# Designing a minibinder against dynein axonemal assembly factor 10

The target is dynein axonemal assembly factor 10 from a protostome, possibly just one domain of it.

Target sequence: MDKPQIILYAQKSVNFTLFDCKWIPYSAKFVLLGNHARGTGAIQIYELESGDVKLIKETEKLKAFKCGTFGASKVETRHLATGDFDGNLNIWDLEKMETPIYSVKAHKEIINAIDGVGGLGIGEGAPEIVTASRDGSVKIWDPRQKDLPVAVIEAAENETKRDAWTACFGHSYNSHERAVCSGYDNGDIKLFDLRNMCLKWEANVKNGVCCLEFDRKDIIMNKLLATTLESKIHVYDMRTQNDANEGFVKVTEKAHDSTVWLGKHLPQNREIFMTCGGGGSMYLWKYNYPSSRVTKDSNGDEMGVPGTLSLLQNVGLSSQPISGFDWSPDKLGLAVSTSFDQTVRVTVCTKLNTI

Its binding site combines aromatic residues (Phe19, Phe85, Trp261, Phe340) with loops bearing polar and charged groups. Our binder has three helices and meets this site mainly through helix 2.

Starting binder: GEEEKNKAIMENLEKIKGTIEHMIEMVKEGFDGAPYRVIGIRYMDFLQSLAKKVKNKEVQKMIQELIKMLRQLFKMINEQEKQKKQQ

Predicted starting complex, target first:
Amino acid sequence: MDKPQIILYAQKSVNFTLFDCKWIPYSAKFVLLGNHARGTGAIQIYELESGDVKLIKETEKLKAFKCGTFGASKVETRHLATGDFDGNLNIWDLEKMETPIYSVKAHKEIINAIDGVGGLGIGEGAPEIVTASRDGSVKIWDPRQKDLPVAVIEAAENETKRDAWTACFGHSYNSHERAVCSGYDNGDIKLFDLRNMCLKWEANVKNGVCCLEFDRKDIIMNKLLATTLESKIHVYDMRTQNDANEGFVKVTEKAHDSTVWLGKHLPQNREIFMTCGGGGSMYLWKYNYPSSRVTKDSNGDEMGVPGTLSLLQNVGLSSQPISGFDWSPDKLGLAVSTSFDQTVRVTVCTKLNTI
Amino acid sequence: GEEEKNKAIMENLEKIKGTIEHMIEMVKEGFDGAPYRVIGIRYMDFLQSLAKKVKNKEVQKMIQELIKMLRQLFKMINEQEKQKKQQ
């Protein structure tokens, strides 16, 4: 059988709860984010060596870290943006982490998710950061602006506030166009157009949306991955129409037998993505386009044709919930993941260049 | 074998139990429960999924005990948040 394998390359136990991990761009290093047992925040930096990972630097802060991104950073500076449990958005120079280079109380409650665009050569236009919070709002930040968000997505005063669990950038294919997609505890998905400052599309998948990610953020929006509480994953084709109720066709698959907490596209091939579950499993998928994405219905109107999902491989390297996952942008198939078993794992997915 | 898998599962569950006990104590001492809610939700999902797969009765009993402890934790955190709103 000539299919990908997911191979454990290195692992290490740490002494804190792991909430997120990210490769430091253009390096063999990664950051770990989490909390120590007494609730303070942990940042650790590791370097990958032959079969091992070595602690390089660590720091402790007053507030637990929930999430981080390099997506709004210049390549040469590699500044880390973090969201914490107290609602702070901070940007760190990893060489001098005593004081953040940018700090704002972005939300009244936990920042559940963070994403960046316009940094690392990915996405046209100014670097921006999006934060999603339990306070029900999703805010867009330009670090060059002082303490105020450049956009706010929130419920109207008469609507019930919903926990915003995830947000991601997309549609950043030129200097003018950019979109944010946000996901909520009740299954709502909202696509917001930042150029026109309006809601472009919404859907409800009937179960909390744990993770959203466009297949690439620097193109005209193409595919949107959504992961959910009820062992479901959805992939929308953002260049199609389906029936009038949802606007875009989608494919749905069941996976993991638990909540699917994360979904991340392979940077080198946007048709491939990994999902991670609450039971400790990782599932590797391929999206298959139909021969034609559009066909005609009985009235001669255009109708979208959904693609299919192939499960390429799965593995259960962890016996506890996976909390973070990041593909290396620099080495095909190299990834880092974190689990509540307080272990970071580095894996290699083989044979990705032949599928 | 089956006995070795169930032993490994029980060892893992004992570690989780210690974590939940610590989180309950931290909330009792007045620490902010927001991180513990996130951890607790993830463990609840894990335990409910595990309960569907495991047939060993001793493991099932431990799982149900841990679920009960997590419900206690969530109740304590909800009460903590309620008091903050009243202030």

All structures here are computed, so read every effect on binding as a prediction rather than a measurement. Each design swaps binder residues in the template, the best design so far. The contact partners named belong to the target.

## Polar contacts and the Phe19 patch

We begin with Glu81 to Met in helix 3, where the glutamate forms a salt bridge with Arg134. We'd expect binding to be far weaker than the template's. Met81 finds no steady partner. The lost charge pairing probably matters, especially since the binder's own Arg37 lies near that positive target residue.

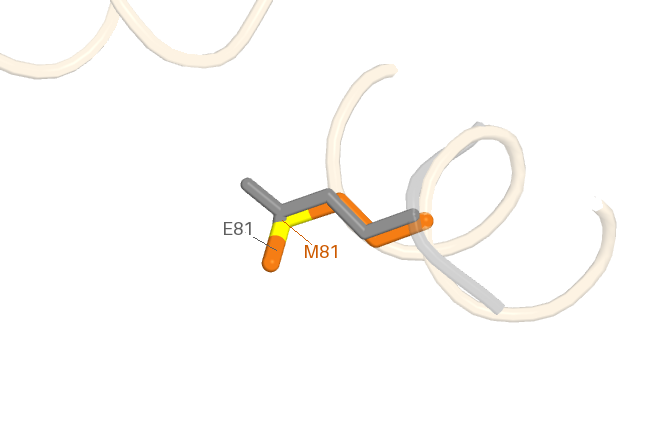
Glu81 to Met, with the old side chain (gray) overlaid on the new (orange) and no target residue (blue elsewhere) close enough to draw. Here and below, any dashes link polar atoms that lie close in one sampled model; the text goes by what most predictions agree on, which may be fewer bonds.

Asp45 to Thr changes a helix 2 residue that hydrogen-bonds to the side chain and backbone of Thr259. The predicted effect on binding is unfavorable. The binder adopts another pose, with Thr45 against Trp165, suggesting that a short hydroxyl side chain cannot replace the carboxylate as an anchor.

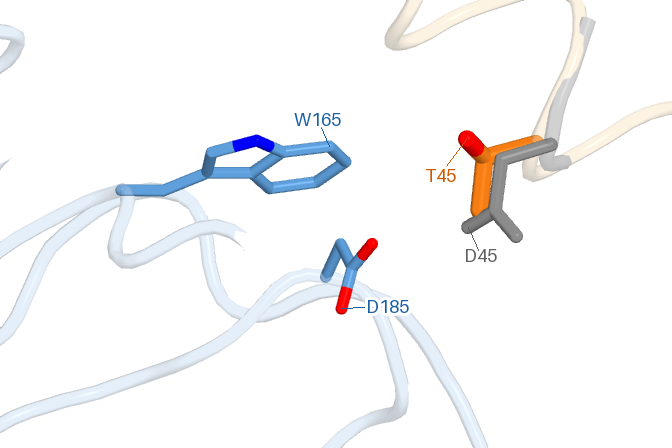
Asp45 to Thr, with the old binder overlaid on the new pose, near target Trp165 and Asp185.

Next come Phe31 to Lys and Val38 to Met. The loop phenylalanine grazes target Arg38, while the helix 2 valine rests on Phe19 and Phe85. The complex is predicted to be much looser than with the template. No reliable pose emerges. Charge repulsion from lysine or crowding by methionine could be responsible.

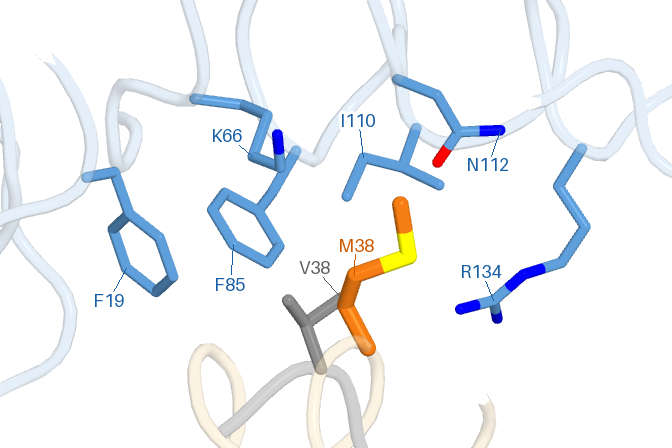
Val38 to Met, with target residues including Phe19, Lys66 and Phe85.

## Around Gln320, Pro321 and Phe340

This design pairs Asn12 to Met with Arg42 to Ala. Asn12, in helix 1, hydrogen-bonds to Gln320 and the Ser319 backbone. Arg42, in helix 2, lies against Trp261, Pro321 and Phe340, near the like-charged Lys66. The variant is expected to bind far less avidly than the template. Met12 touches Ser319 without hydrogen bonding, and Ala42 keeps its nonpolar partners, but binder Ile41 and Phe46 lose some packing. Either swap could be costly.

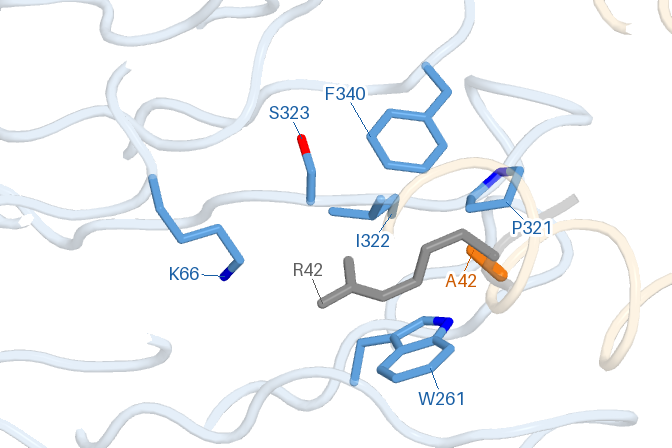
Arg42 to Ala, with target residues including Trp261, Pro321 and Phe340.

Asn12 to Asp, alone, puts a carboxylate in place of the amide that bonds to Ser319 and Gln320. Predicted binding is sharply down. The binder sits differently, with Asp12 beside the similarly negative Glu230. Aspartate's side chain cannot donate a hydrogen bond, which the original pose may require.

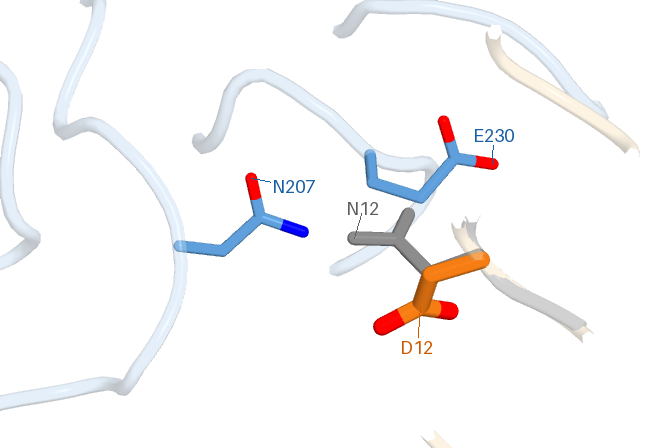
Asn12 to Asp, with the old binder overlaid on the new pose, near target Asn207 and Glu230.

Now take Tyr43 to Phe with Lys53 to Arg, both in helix 2. The tyrosine contacts Pro321 and Phe340 and hydrogen-bonds to Gln320 and the Phe340 backbone; the lysine leans on Asp257. We'd expect much weaker binding. Phe43 keeps the packing but loses the hydrogen bonds, and Arg53 has no lasting contact. Either loss could contribute.

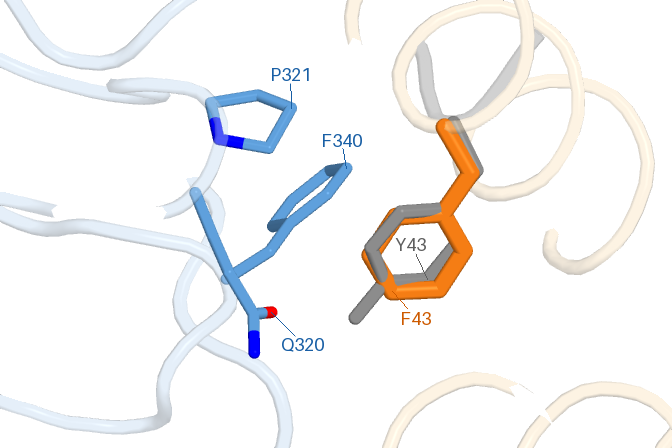
Tyr43 to Phe, beside target Gln320, Pro321 and Phe340.

Met26 to Ile, in helix 1, comes with Arg42 to Leu. The methionine rests on target Arg38, and the arginine on Trp261, Pro321 and Phe340. The predicted effect is strongly unfavorable. Both replacements keep those partners, but binder Ile41 leaves Trp261, Asn12 loses packing against Gln320, and Tyr43 loses its bond to the Phe340 backbone. The new shapes may disturb their neighbors, though we cannot single out either swap.

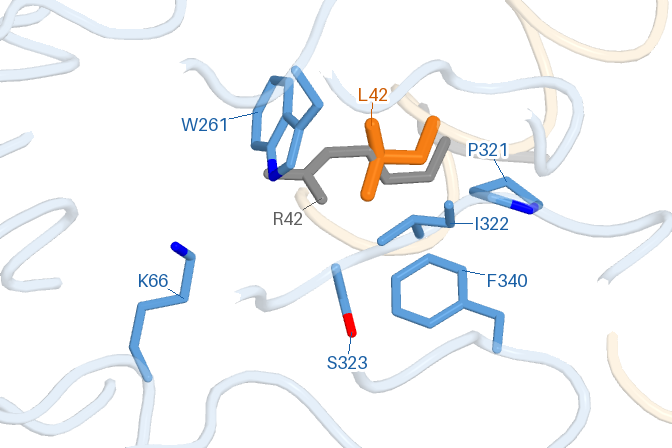
Arg42 to Leu, with target residues including Trp261, Pro321 and Phe340.

Tyr43 to Phe, by itself, removes only the hydroxyl that reaches Gln320 and the Phe340 backbone. The modeled complex is likely far looser than with the template. The pose becomes uncertain, suggesting that the hydroxyl helps position the binder. This swap could also account for the earlier result with Lys53 to Arg.

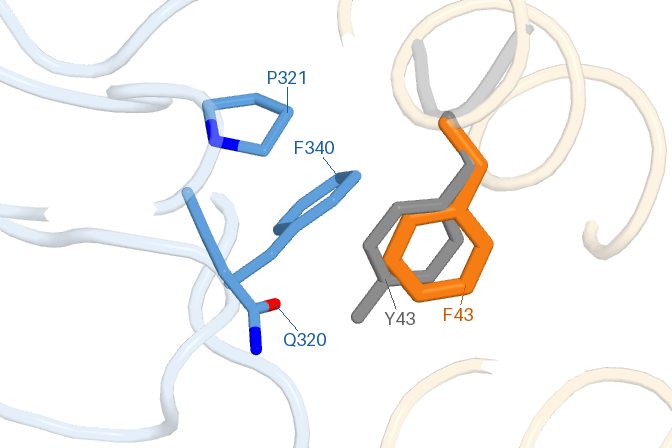
Tyr43 to Phe, overlaid on the template's pose, beside target Gln320, Pro321 and Phe340.

## The Arg38 loop and the flanks of helix 2

Two helix 1 swaps follow: Glu14 to Gln, at a position with no steady contact, and Met26 to Glu, beside target Arg38. This variant is predicted to bind more avidly than the template, and it becomes the new template. Gln14 stays out of contact, and Glu26 only brushes Ala37 and Arg38. Binder Asp45 gains a hydrogen bond to Trp261, while Asn12 loses packing against Gln320. A negative charge near arginine may help, but no salt bridge appears, and neither swap is tested alone.

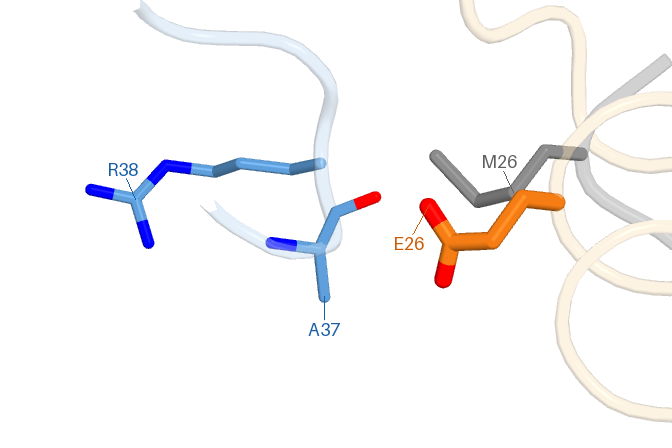
Met26 to Glu, beside target Ala37 and Arg38.

Ala34 to Ile and Ile41 to Val alter helix 2, where the alanine touches Phe85 and the isoleucine touches Trp261. Predicted binding falls steeply. Both new residues scarcely reach those rings. Isoleucine may fit poorly in alanine's space, or valine may be too short.

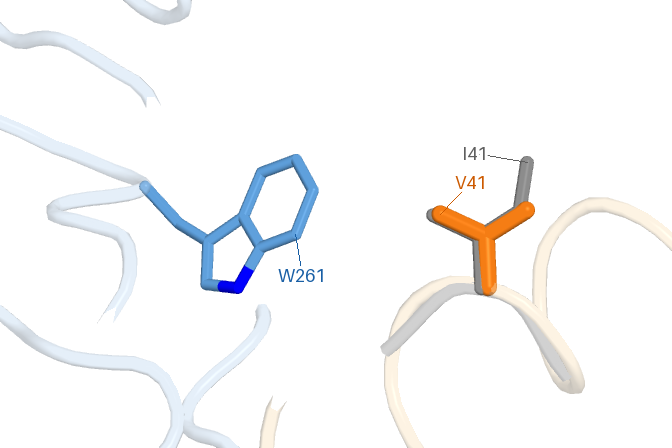
Ile41 to Val, beside target Trp261.

Lys53 to Tyr replaces a residue that now only grazes Asp257. We'd expect binding to be much weaker than the template's. No dependable pose is found. So light a contact does not explain the size of the effect, though lysine's charge may suit the nearby aspartate.

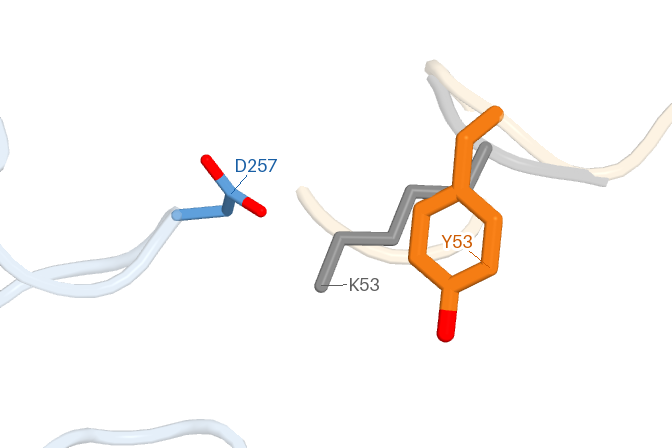
Lys53 to Tyr, overlaid on the template's pose, beside target Asp257.

## Helix 1 and the Gln320 loop

Asn12 to Gln lengthens the amide side chain that bonds to Ser319 and Gln320. The predicted effect is unfavorable. Gln12 touches Gln320 without those hydrogen bonds, binder Ile16 loses its contact there, and Asp45 loses its bond to Trp261. Length apparently matters as well as chemistry.

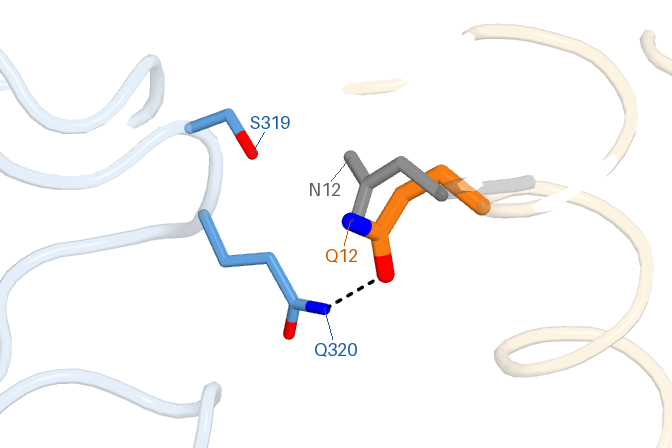
Asn12 to Gln, beside target Ser319 and Gln320.

Ile16 to His changes the nonpolar residue lying against Gln320, one helical turn along. The complex is expected to be much looser. The binder takes a different pose, with His16 on Leu229. A flat, polar ring probably cannot reproduce isoleucine's fit.

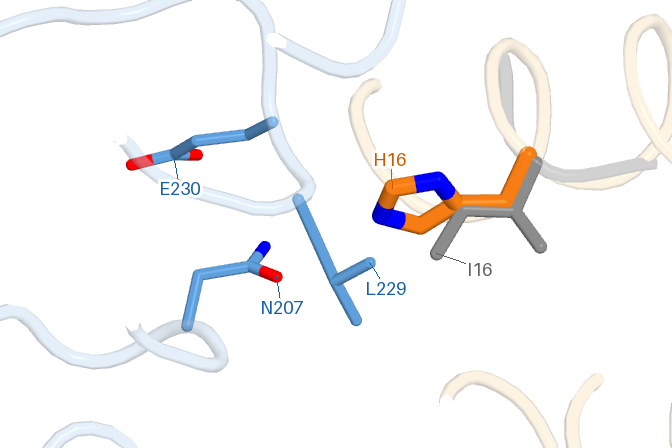
Ile16 to His, with the old binder overlaid on the new pose, near target Asn207, Leu229 and Glu230.

## Helix 2 along Asp257 to Trp261

Ser49 to His replaces a small residue that hydrogen-bonds to the Asp257 backbone and touches Ser258. The variant is predicted to bind less avidly than the template. The pose shifts, leaving His49 just within reach of Lys206 and Asn207, and the binder loses contacts including Glu81's salt bridge. Histidine is probably too bulky here.

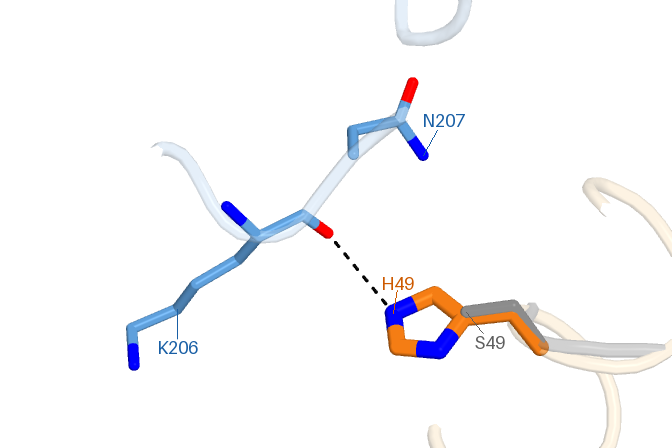
Ser49 to His, with the old binder overlaid on the new pose, near target Lys206 and Asn207.

Arg42 to Phe changes the residue among Trp261, Pro321 and Phe340, close to positive Lys66. Predicted binding is up, and the swap is kept. Phe42 retains the nonpolar partners without the like-charge pairing. Binder Glu26 settles against Ala37, although Asp45 loses its bond to Trp261. A large aromatic ring plausibly suits this pocket. Alanine and leucine also removed the charge, but their accompanying swaps prevent a clean comparison.

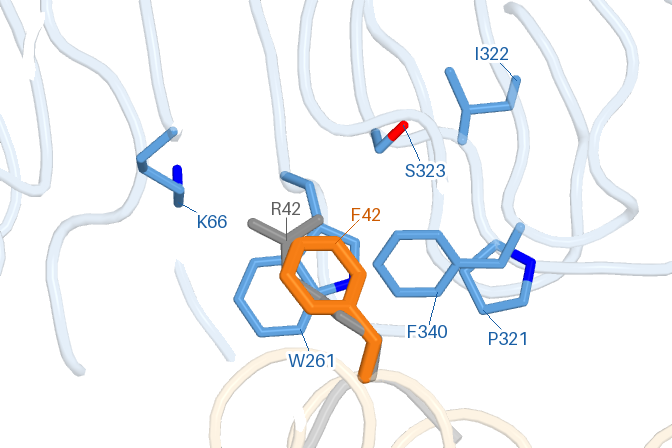
Arg42 to Phe, with target residues including Lys66, Trp261, Pro321 and Phe340.

## What the target wants

The best design carries Glu14 to Gln, Met26 to Glu and Arg42 to Phe. It is predicted to bind far better than the starting binder, with a confidently modeled interface.

Final binder: GEEEKNKAIMENLQKIKGTIEHMIEEVKEGFDGAPYRVIGIFYMDFLQSLAKKVKNKEVQKMIQELIKMLRQLFKMINEQEKQKKQQ

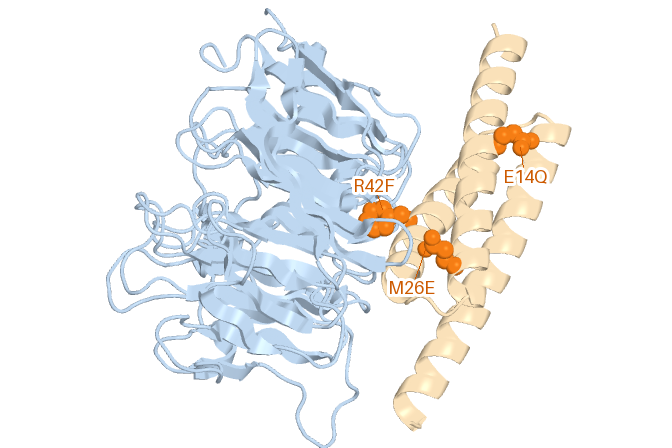
The final complex, with the target pale blue, the binder pale orange and the changed side chains as orange spheres.

The predictions favor a nonpolar core on binder helix 2, with phenylalanine at 42 against Trp261, Pro321 and Phe340. Ala34, Val38 and Ile41 seem worth keeping, though they were changed only in paired swaps. Pro35, Ile39 and Phe46 add packing but are untested.

Around this core, the models favor closely fitted polar groups on the binder: Asn12's amide at Ser319 and Gln320, Tyr43's hydroxyl at Gln320 and Phe340, Asp45's carboxylate at Thr259, a small Ser49 at Asp257, and Glu81 opposite Arg134. They also favor Ile16 and Lys53 over the replacements tried and, more tentatively, glutamate at 26 near target Arg38. They argue against removing these hydrogen bonds or the salt bridge, placing rings at 16, 49 or 53, and leaving a positive charge beside target Lys66.